The target was a DUF86 domain-containing protein.

Target sequence: MDENRVLRIIDKIDKYLDELNSIIPKTYDEYEISISYKRACERLLQISLESVLDICNLLISSLKLGLPSDEEDGFKKLAAKKIISEKMRLKLIEMKKMRNVLVHRYGEIKDAEVYDSLTENLEDFETFKEEILKFLKRK

Starting antibody Fv, numbered sequentially along each chain: VH: QITLKESGPTLVKPTQTLTLTCTFSGFSLSKAGVAVSWIRQPPGKALEWLASIWSINLNLYNPSLKSRLTVTKDTSKNQVVLTMTNMDPVDTATYYCAREKKWSFDYWGQGTLVTVSS VL: DIQMTQSPSSLSTSVGDRVTITCRASQDVADWFAWYQQKPGKAPKLLIYDADTLQSGVASRFSGSGSGTDFTFTISSLQPEDVATYFCQQGYSESDTFGQGTKLEIK

The predicted pose of the binder on its target:
């Protein structure tokens, strides 16, 4: 398994989260009025979520865990191998849902959902990273 | 500085619904990678996890009790509420709320003894 | 559910002695594992998380080791204030489970 490739993606997540933390407005009202902040936060959240999924797919492939029937089956394979916890598996399902929302770019309701994800779920990226790093140290 | 405290009735009759409130301070359930969890301990017996509630509408329940449990939150009041239906004398226990972080329980309330008897 | 089995169920030893408590999980939980101390009439206190990491403010005489299914908790030199029940917990699965506890007493 190419651990360096996984570590480089983790470094990208760290960078994206630092940028997000520096720009996220303190209130939804501040977020809603600035098109520049909305587009920046949306893009940073999307590429952070994609980077999480990229790590998952890389580990499934490089550890030869078998072709998953869908993304959620991929998360089950990772949990079964103790790469992530079952609790993290459930969180990844929610992250996948948010990525799909950002890709489809649904209407005005998306702004509130995106802001909620920015304020409620950023720590989940750190928890995911910690579980992956713990797995790499066990190897 | 982080505290949690359980409140609610200490005596309930069989078949009644128990409602417990956890009031916490020193952290927020809306912005941290934490959960508030309910754990009970019957007198002289092991701890039993009941439910956990996270910021992202992720509620986890003990599978053996899931049909009887509901957990809700009010992040503006720093409160989590446990509802447990159809109480029975075997449910007599000390009920704790605790903060879950990194998949362990780092801060606990003092607990409240709930007795179920007619 | 993942069953957690502690050994021994009770232990009586002398101040200054080394204490060892073991816990076995019925399934592989990697290092999503914790140890707690509970004194009579009190809430549990987290001592060790991630199998081997000491919680902030916990005395250095406490330690943990292991991964997978077999875990060990150690008190390097027993103190009078360490009289309590100690128990393990796995955090890998959706359903957290606890060991039955080990009651520690001083002779």
């Amino acid at each position: 398994m190419d651990e360096n490739r996984v570590l480089r993606i983790i470094d990208k997540i760290d960078k994206y989260l630092d940028e997000l933390n520096s720009i996220i407005p303190k209130t939804y009202d501040e977020y809603e009025i600035s098109i520049s902040y909305k587009r920046a936060c949306e893009r940073l959240l999307q590429i952070s979520l994609e980077s999480v999924l990229d790590i998952c797919n890389l580990l499934i492939s490089s550890l030869k865990l078998g072709l998953p029937s869908d993304e959620e089956d991929g998360f089950k394979k990772l949990a079964a191998k103790k790469i992530i916890s079952e609790k993290m598996r459930l969180k990844l399902i929610e992250m996948k849902k948010m990525r799909n929302v950002l890709v489809h770019r649904y209407g005005e309701i998306k702004d509130a959902e995106v802001y909620d994800s920015l304020t409620e779920n950023l720590e989940d990226f750190e928890t995911f990273k910690e579980e992956i790093l713990k797995f790499l140290k066990r190897k | 500085q982080i505290t949690l405290k359980e409140s609610g009735p200490t005596l309930v009759k069989p078949t009644q619904t128990l409602t417990l409130t956890c009031t916490f301070s020193g952290f927020s359930l809306s912005k941290a990678g934490v959960a508030v969890s309910w754990i009970r301990q019957p007198p002289g017996k092991a701890l039993e996890w009941l439910a956990s509630i996270w910021s992202i509408n992720l509620n986890l329940y003990n599978p053996s009790l899931k049909s009887r449990l509901t957990v809700t939150k009010d992040t503006s009041k720093n409160q989590v509420v446990l509802t447990m239906t159809n109480m029975d004398p075997v449910d007599t226990a000390t009920y704790y709320c605790a903060r879950e972080k990194k998949w362990s329980f780092d801060y606990w309330g003092q607990g409240t003894l709930v007795t179920v008897s007619s | 559910d993942i069953q957690m089995t502690q050994s021994p169920s009770s232990l009586s030893t002398s101040v200054g002695d080394r204490v060892t408590i073991t816990c076995r999980a019925s399934q592989d939980v990697a290092d999503w594992f914790a140890w707690y101390q509970q004194k009579p009439g009190k809430a549990p206190k987290l001592l060790i998380y991630d199998a081997d990491t000491l919680q902030s403010g916990v005395a250095s005489r406490f330690s943990g080791s292991g991964s997978g299914t077999d875990f060990t908790f150690t008190i390097s030199s027993l103190q009078p204030e360490d009289v309590a029940t100690y128990f393990c917990q796995q955090g890998y699965s959706e359903s957290d489970t606890f060991g039955q506890g080990t009651k520690l007493e001083i002779k």

All structures and binding effects described here were predicted by computation, and none was measured.

## Variant 1: light S93R

Light S93R placed arginine in CDR-L3, where the serine had only grazed target E86 and K87. Relative to the starting design, the first reference, the mutation weakened the predicted association. No reliable pose emerged to explain the loss, and the serine was kept.

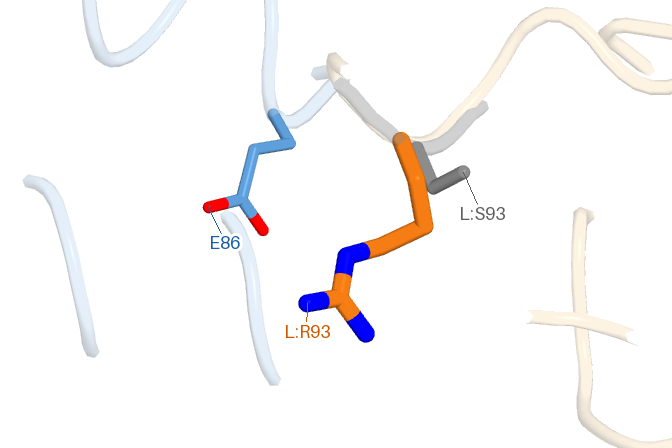
Light S93R is shown near target E86, with the old side chain in gray, the new one in orange and the target in blue. Throughout, dashed lines are the polar contacts of just the one model drawn; some don't hold up in repeat predictions, and the text doesn't count them.

## Variant 2: heavy A32G

Heavy A32G removed a CDR-H1 methyl group from a residue in marginal contact with target E123. The antibody ended up binding better in the model, and this variant became the reference. The glycine lay loosely against target T119, E120 and E123. Added backbone freedom may have helped the loop settle, although such faint contacts did not establish a cause.

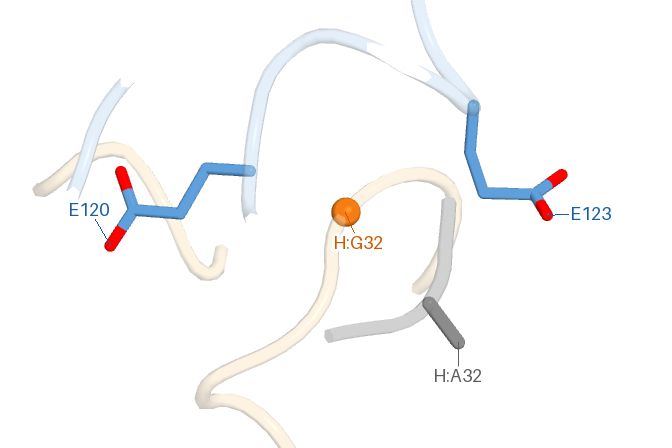
Heavy A32G is shown with target E120 and E123.

## Variant 3: heavy G33N + heavy L60Y

Heavy G33N + heavy L60Y enlarged a CDR-H1 glycine that brushed target E123 and D124 and a CDR-H2 leucine that brushed target L90. With both mutations, the antibody was predicted to bind far less tightly, and neither was retained. The complex could not be modelled with confidence. Crowding was plausible at either site, but the two effects could not be separated.

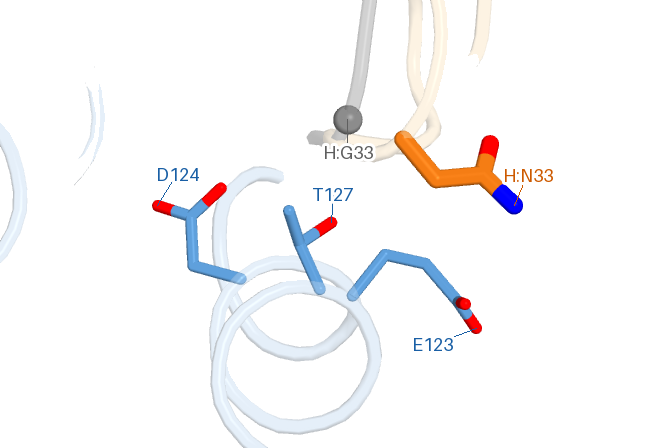
Heavy G33N is shown with target E123, D124 and T127.

## Variant 4: light S93R

Light S93R was next made in the reference carrying heavy G32, where the serine again skimmed target E86 and K87. The mutation greatly weakened the computed association and was discarded. The arginine lay against target E86 and formed a salt bridge with it, but heavy I56 lost its contact with target E120, and light W32 its hydrogen bond to target E131. Accommodating the long side chain may have disturbed the wider interface by more than one ion pair could repay.

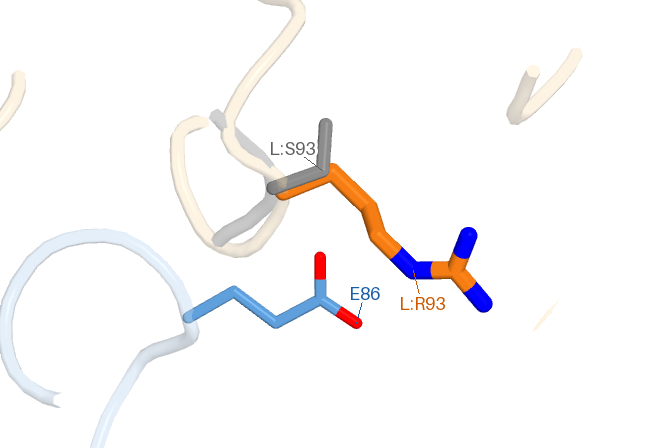
Light S93R is shown beside target E86.

## Variant 5: heavy G33E + light Y92R

Heavy G33E + light Y92R introduced two charges. The glycine had bordered target E123 and D124, while the CDR-L3 tyrosine had rested on target K82, S85 and E86, with a hydrogen bond to the backbone of target A79 and a main-chain bond to E86. Predicted binding ended up far worse, and the reference stood. No dependable pose was obtained. The glutamate may have been repelled by its acidic neighbours, and the arginine by target K82.

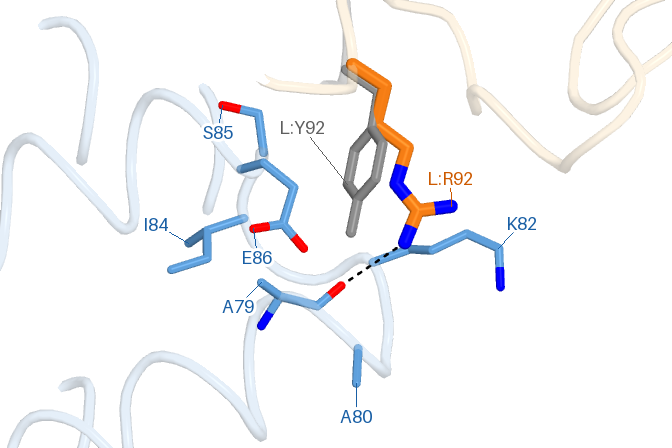
Light Y92R is shown with target A79, K82, S85 and E86.

## Variant 6: light D28H + light D96P

Light D28H + light D96P replaced two aspartates, the first lying against target K82 and the second forming a salt bridge with target K87. The modelled antibody appeared to bind less tightly, so the pair was dropped. Histidine preserved the K82 contact, whereas proline scarcely reached K87. The lost salt bridge was the likelier cause, evidently not offset by new contacts between heavy L60 and target K87 and between heavy W103 and target S85.

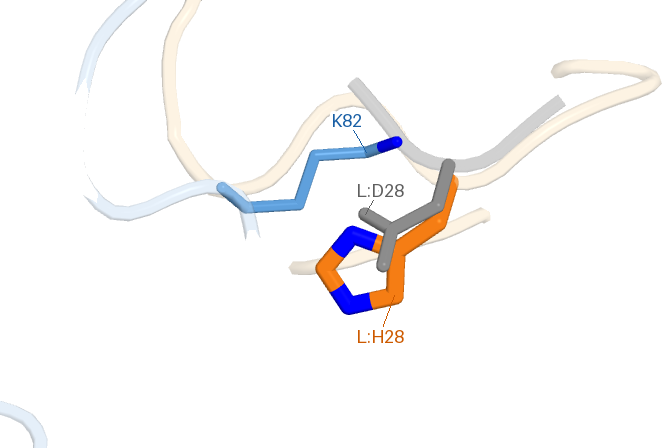
Light D28H is shown beside target K82.

## Variant 7: heavy L60Y + light D28W

Heavy L60Y + light D28W put aromatic rings where leucine had grazed target L90 and aspartate had contacted target K82. Relative to the reference, the pair sharply weakened the predicted association and was not kept. Either ring may have been too bulky, but no trustworthy structure was available to test this.

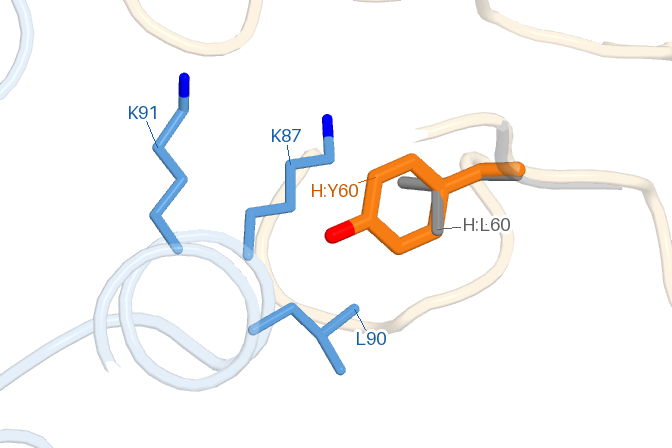
Heavy L60Y is shown with target K87, L90 and K91, with the variant laid onto the earlier design's pose.

## Variant 8: heavy G33N + light A30Q

Heavy G33N + light A30Q added amides at two lightly engaged sites, the glycine near target E123 and D124 and the CDR-L1 alanine near target K82 and R138. Computed binding was far worse, with no reliable pose, and the reference was unchanged. Every variant replacing heavy G33 had fared badly, suggesting a need for glycine's small size or flexibility, although each carried a second mutation.

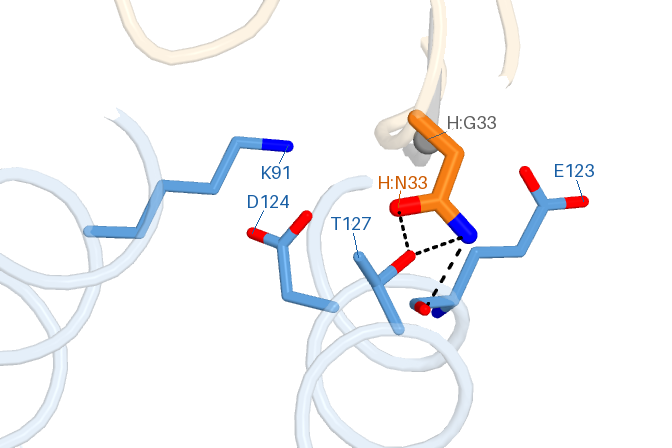
Heavy G33N is shown with target K91, E123, D124 and T127.

## Variant 9: heavy S30A + light D50P

Heavy S30A + light D50P altered a CDR-H1 serine at the edge of target T119 and E120 and a CDR-L2 aspartate that formed a salt bridge with target K134. With this pair, the antibody was predicted to bind more tightly, and both mutations entered the reference.

The alanine's backbone formed a hydrogen bond to target T119, while the proline only brushed target K134. Light D31 settled against K134 but lost its salt bridge to target R138, and heavy W103 gained a hydrogen bond to target S85. The new contacts may have outweighed the lost ion pairs, which often contribute little when exposed to water. Neither mutation could be credited alone.

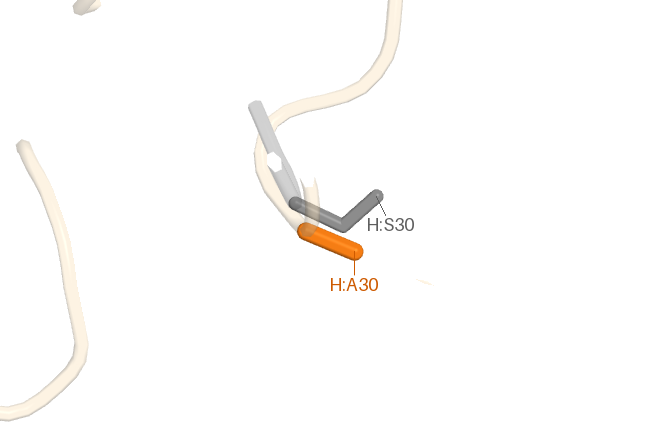
Heavy S30A is shown with no target residue close enough to be drawn.

## Variant 10: heavy W103E + light W32E

Heavy W103E + light W32E exchanged two tryptophans for glutamates. The first, in CDR-H3, had contacted target K87, M88, K91 and T127 and formed hydrogen bonds to target S85 and E131. The second, in CDR-L1, had covered target K82, I84, S85 and E131. The pair greatly weakened the modelled association and was rejected. The antibody adopted a different pose, in which heavy E103 formed a salt bridge with target K97 and light E32 made no lasting contact. Lost aromatic surface and added negative charge near target E131 probably disfavored the original arrangement.

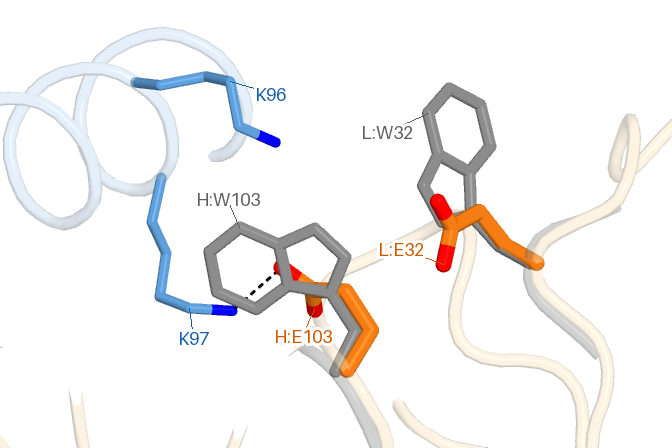
Heavy W103E + light W32E is shown with target K96 and K97, with the old binder laid onto the new pose.

## Variant 11: heavy E100Q + light W32Y

Heavy E100Q + light W32Y neutralized the CDR-H3 salt-bridge partner of target K87 and shrank the ring covering target K82, I84, S85 and E131. The antibody ended up with far worse predicted binding, and the reference was retained. No convincing pose was found. Although both mutations were conservative, glutamine could not supply the charge nor tyrosine the full indole surface, and either deficit may have mattered.

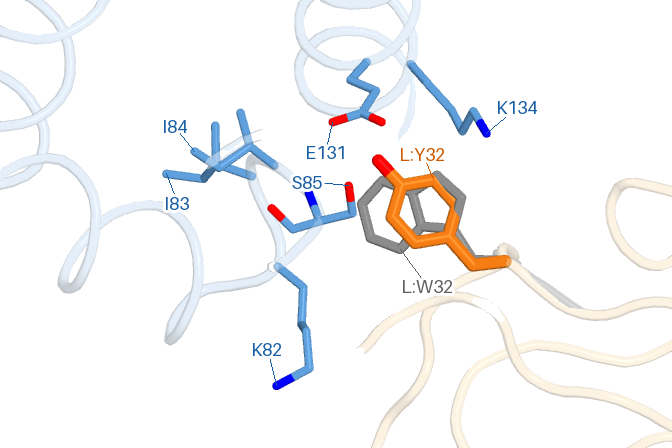
Light W32Y is shown with target K82, I84, S85 and E131, with the variant laid onto the earlier design's pose.

## Variant 12: light P50N + light Y92V

Light P50N + light Y92V replaced the proline that skimmed target K134 and the tyrosine that engaged target A79, K82, S85 and E86. The antibody was expected to bind far less tightly, and the pair was set aside. Its placement on the target was uncertain. Valine, short and lacking a hydroxyl, probably could not reproduce the tyrosine's contacts, though the asparagine may also have contributed.

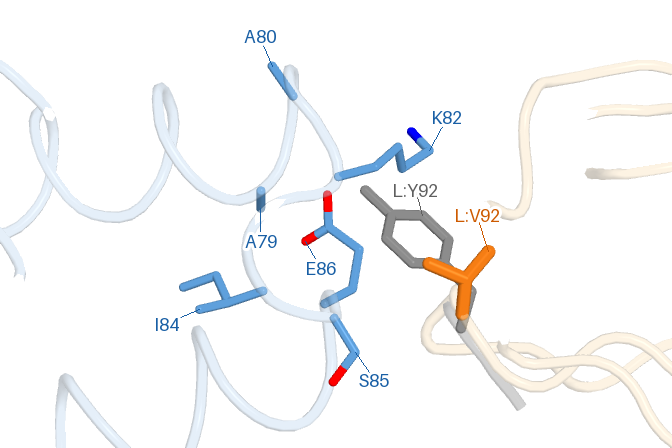
Light Y92V is shown with target A79, K82, S85 and E86.

## Variant 13: heavy L60I + heavy W103N

Heavy L60I + heavy W103N changed a leucine that now rested on target L90, along with the tryptophan that bonded to target S85 and E131 and lay across target K87, M88, K91 and T127. The pair strengthened the predicted association, and this variant became the reference.

Isoleucine maintained the L90 contact, while asparagine kept only the hydrogen bond to S85 and the contact with K87. Elsewhere, heavy I56 met target K91, light Y92 closed against target A79, and the backbone of light E94 formed a hydrogen bond to target E86. A smaller residue at heavy 103 may have let neighbouring loops seat more closely, but its effect was not isolated from that of the isoleucine.

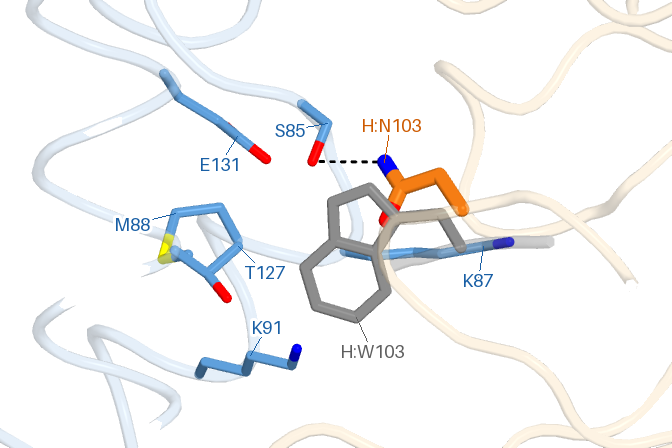
Heavy W103N is shown with target S85, K87, M88, K91, T127 and E131.

## Variant 14: light D31E

Light D31E lengthened a CDR-L1 acid that lay against target K134 and formed a salt bridge with it. In the model, the antibody bound about as well as before, so aspartate was kept. Glutamate still touched K134 but paired its charge with target R138, apparently trading one salt bridge for another of similar value.

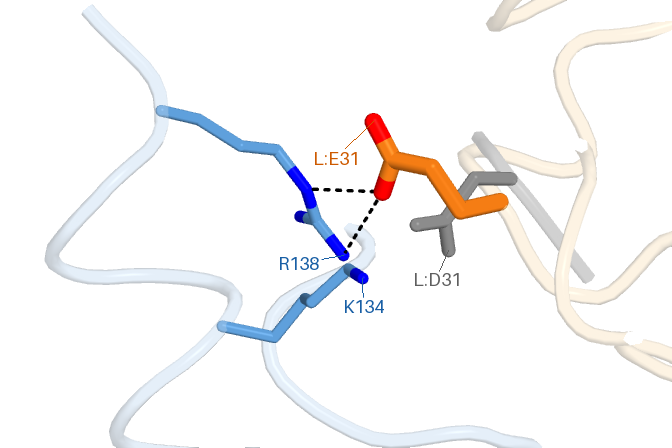
Light D31E is shown with target K134 and R138.

## Variant 15: light V29I + light Y92K

Light V29I + light Y92K altered a CDR-L1 valine without persistent target contact and the tyrosine spanning target A79, K82, S85 and E86. The modelled antibody appeared to bind far less tightly, and neither mutation was adopted.

Isoleucine stayed clear of the target. Lysine kept the K82 contact and the main-chain bond to E86, but lost the hydrogen bond to A79 and the remaining packing. Heavy G32 and G33 gained backbone hydrogen bonds to target E120 and D124, respectively, while heavy N103 lost its contact with target K87 and light E94 its bond to target E86. Removal of the tyrosine side chain seemed the likelier cause of the decline.

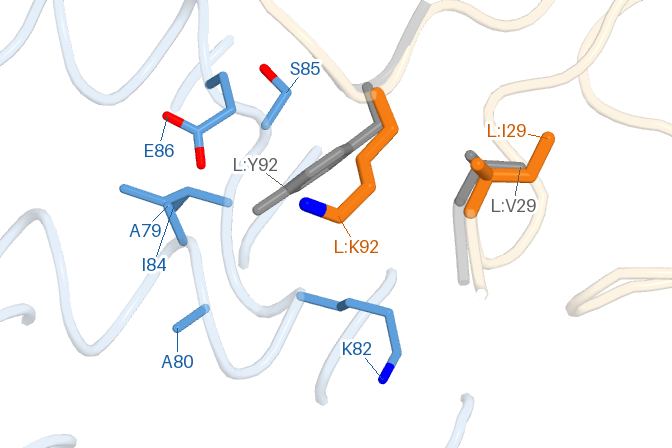
Light Y92K + light V29I is shown with target A79, K82, S85 and E86.

## Variant 16: heavy G32L + heavy S55G

Heavy G32L + heavy S55G enlarged the glycine bordering target T119, E120 and E123 and trimmed a CDR-H2 serine that grazed target E120. The pair left the computed association essentially unaltered, and the reference stood. Leucine just reached E123, and the new glycine made no stable contact. Heavy W54 and I60 gained contacts with target K87, while heavy I56 left target K91 and heavy I60 left target L90. These shifts may have cancelled out, and they argued against a strict size limit at heavy 32.

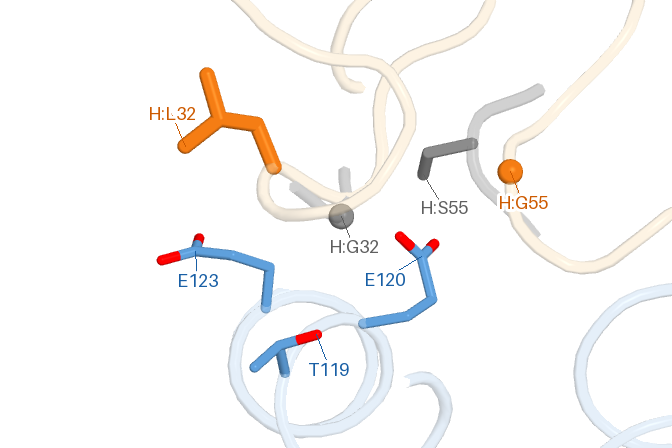
Heavy G32L + heavy S55G is shown with target T119, E120 and E123.

## Variant 17: heavy E100R + light D31L

Heavy E100R + light D31L replaced the acids that formed salt bridges with target K87 and K134, respectively. Predicted binding ended up far worse, and the pair was discarded. No reliable pose emerged, but neither new residue could form an ion pair with lysine, and the arginine may also have repelled target K87.

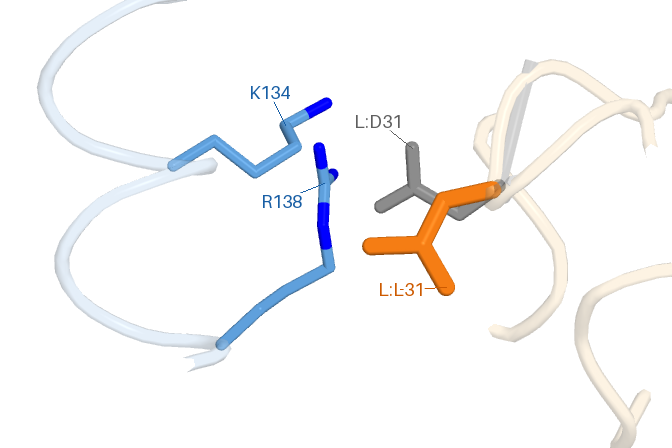
Light D31L is shown with target K134 and R138, with the variant laid onto the earlier design's pose.

## The resulting design and the target's preferences

The best design overall was variant 13, which carried heavy S30A + heavy A32G + heavy L60I + heavy W103N + light D50P. Its predicted binding was far better than that of the starting antibody, and its interface was modelled with confidence.

Final sequence: VH: QITLKESGPTLVKPTQTLTLTCTFSGFSLAKGGVAVSWIRQPPGKALEWLASIWSINLNIYNPSLKSRLTVTKDTSKNQVVLTMTNMDPVDTATYYCAREKKNSFDYWGQGTLVTVSS VL: DIQMTQSPSSLSTSVGDRVTITCRASQDVADWFAWYQQKPGKAPKLLIYPADTLQSGVASRFSGSGSGTDFTFTISSLQPEDVATYFCQQGYSESDTFGQGTKLEIK

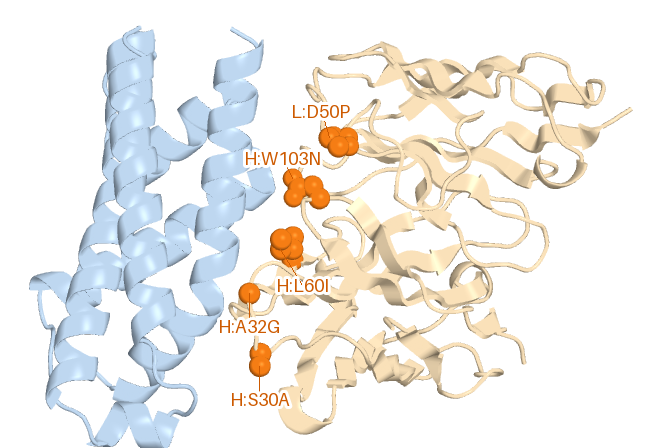
The whole final complex is shown with the target in pale blue, the binder in pale orange and the side chains that differ from the start as orange spheres.

The predictions favored large aromatic residues over the target loop from K82 to S85: tryptophan at light 32, and at light 92 a tyrosine able to bond to the backbone of target A79. They also favored acids facing the target's lysines, with heavy E100 and light D96 at K87 and either aspartate or glutamate at light 31 near K134 and R138. In the final model, heavy W54, I56, L58 and I60 supplied hydrophobic contact around target L90 and K91, while heavy K102 and light E94 formed salt bridges with target E130 and R89, respectively. Heavy 103 did not require a ring, since an asparagine bonded to target S85 served well alongside heavy I60.

The predictions disfavored arginine at light 93, even when it made a salt bridge. Less certainly, because the evidence came from paired mutations, they argued against replacing heavy G33, placing tyrosine at heavy 60 or glutamate at heavy 103, removing either acid at target K87, and giving up light W32 or Y92.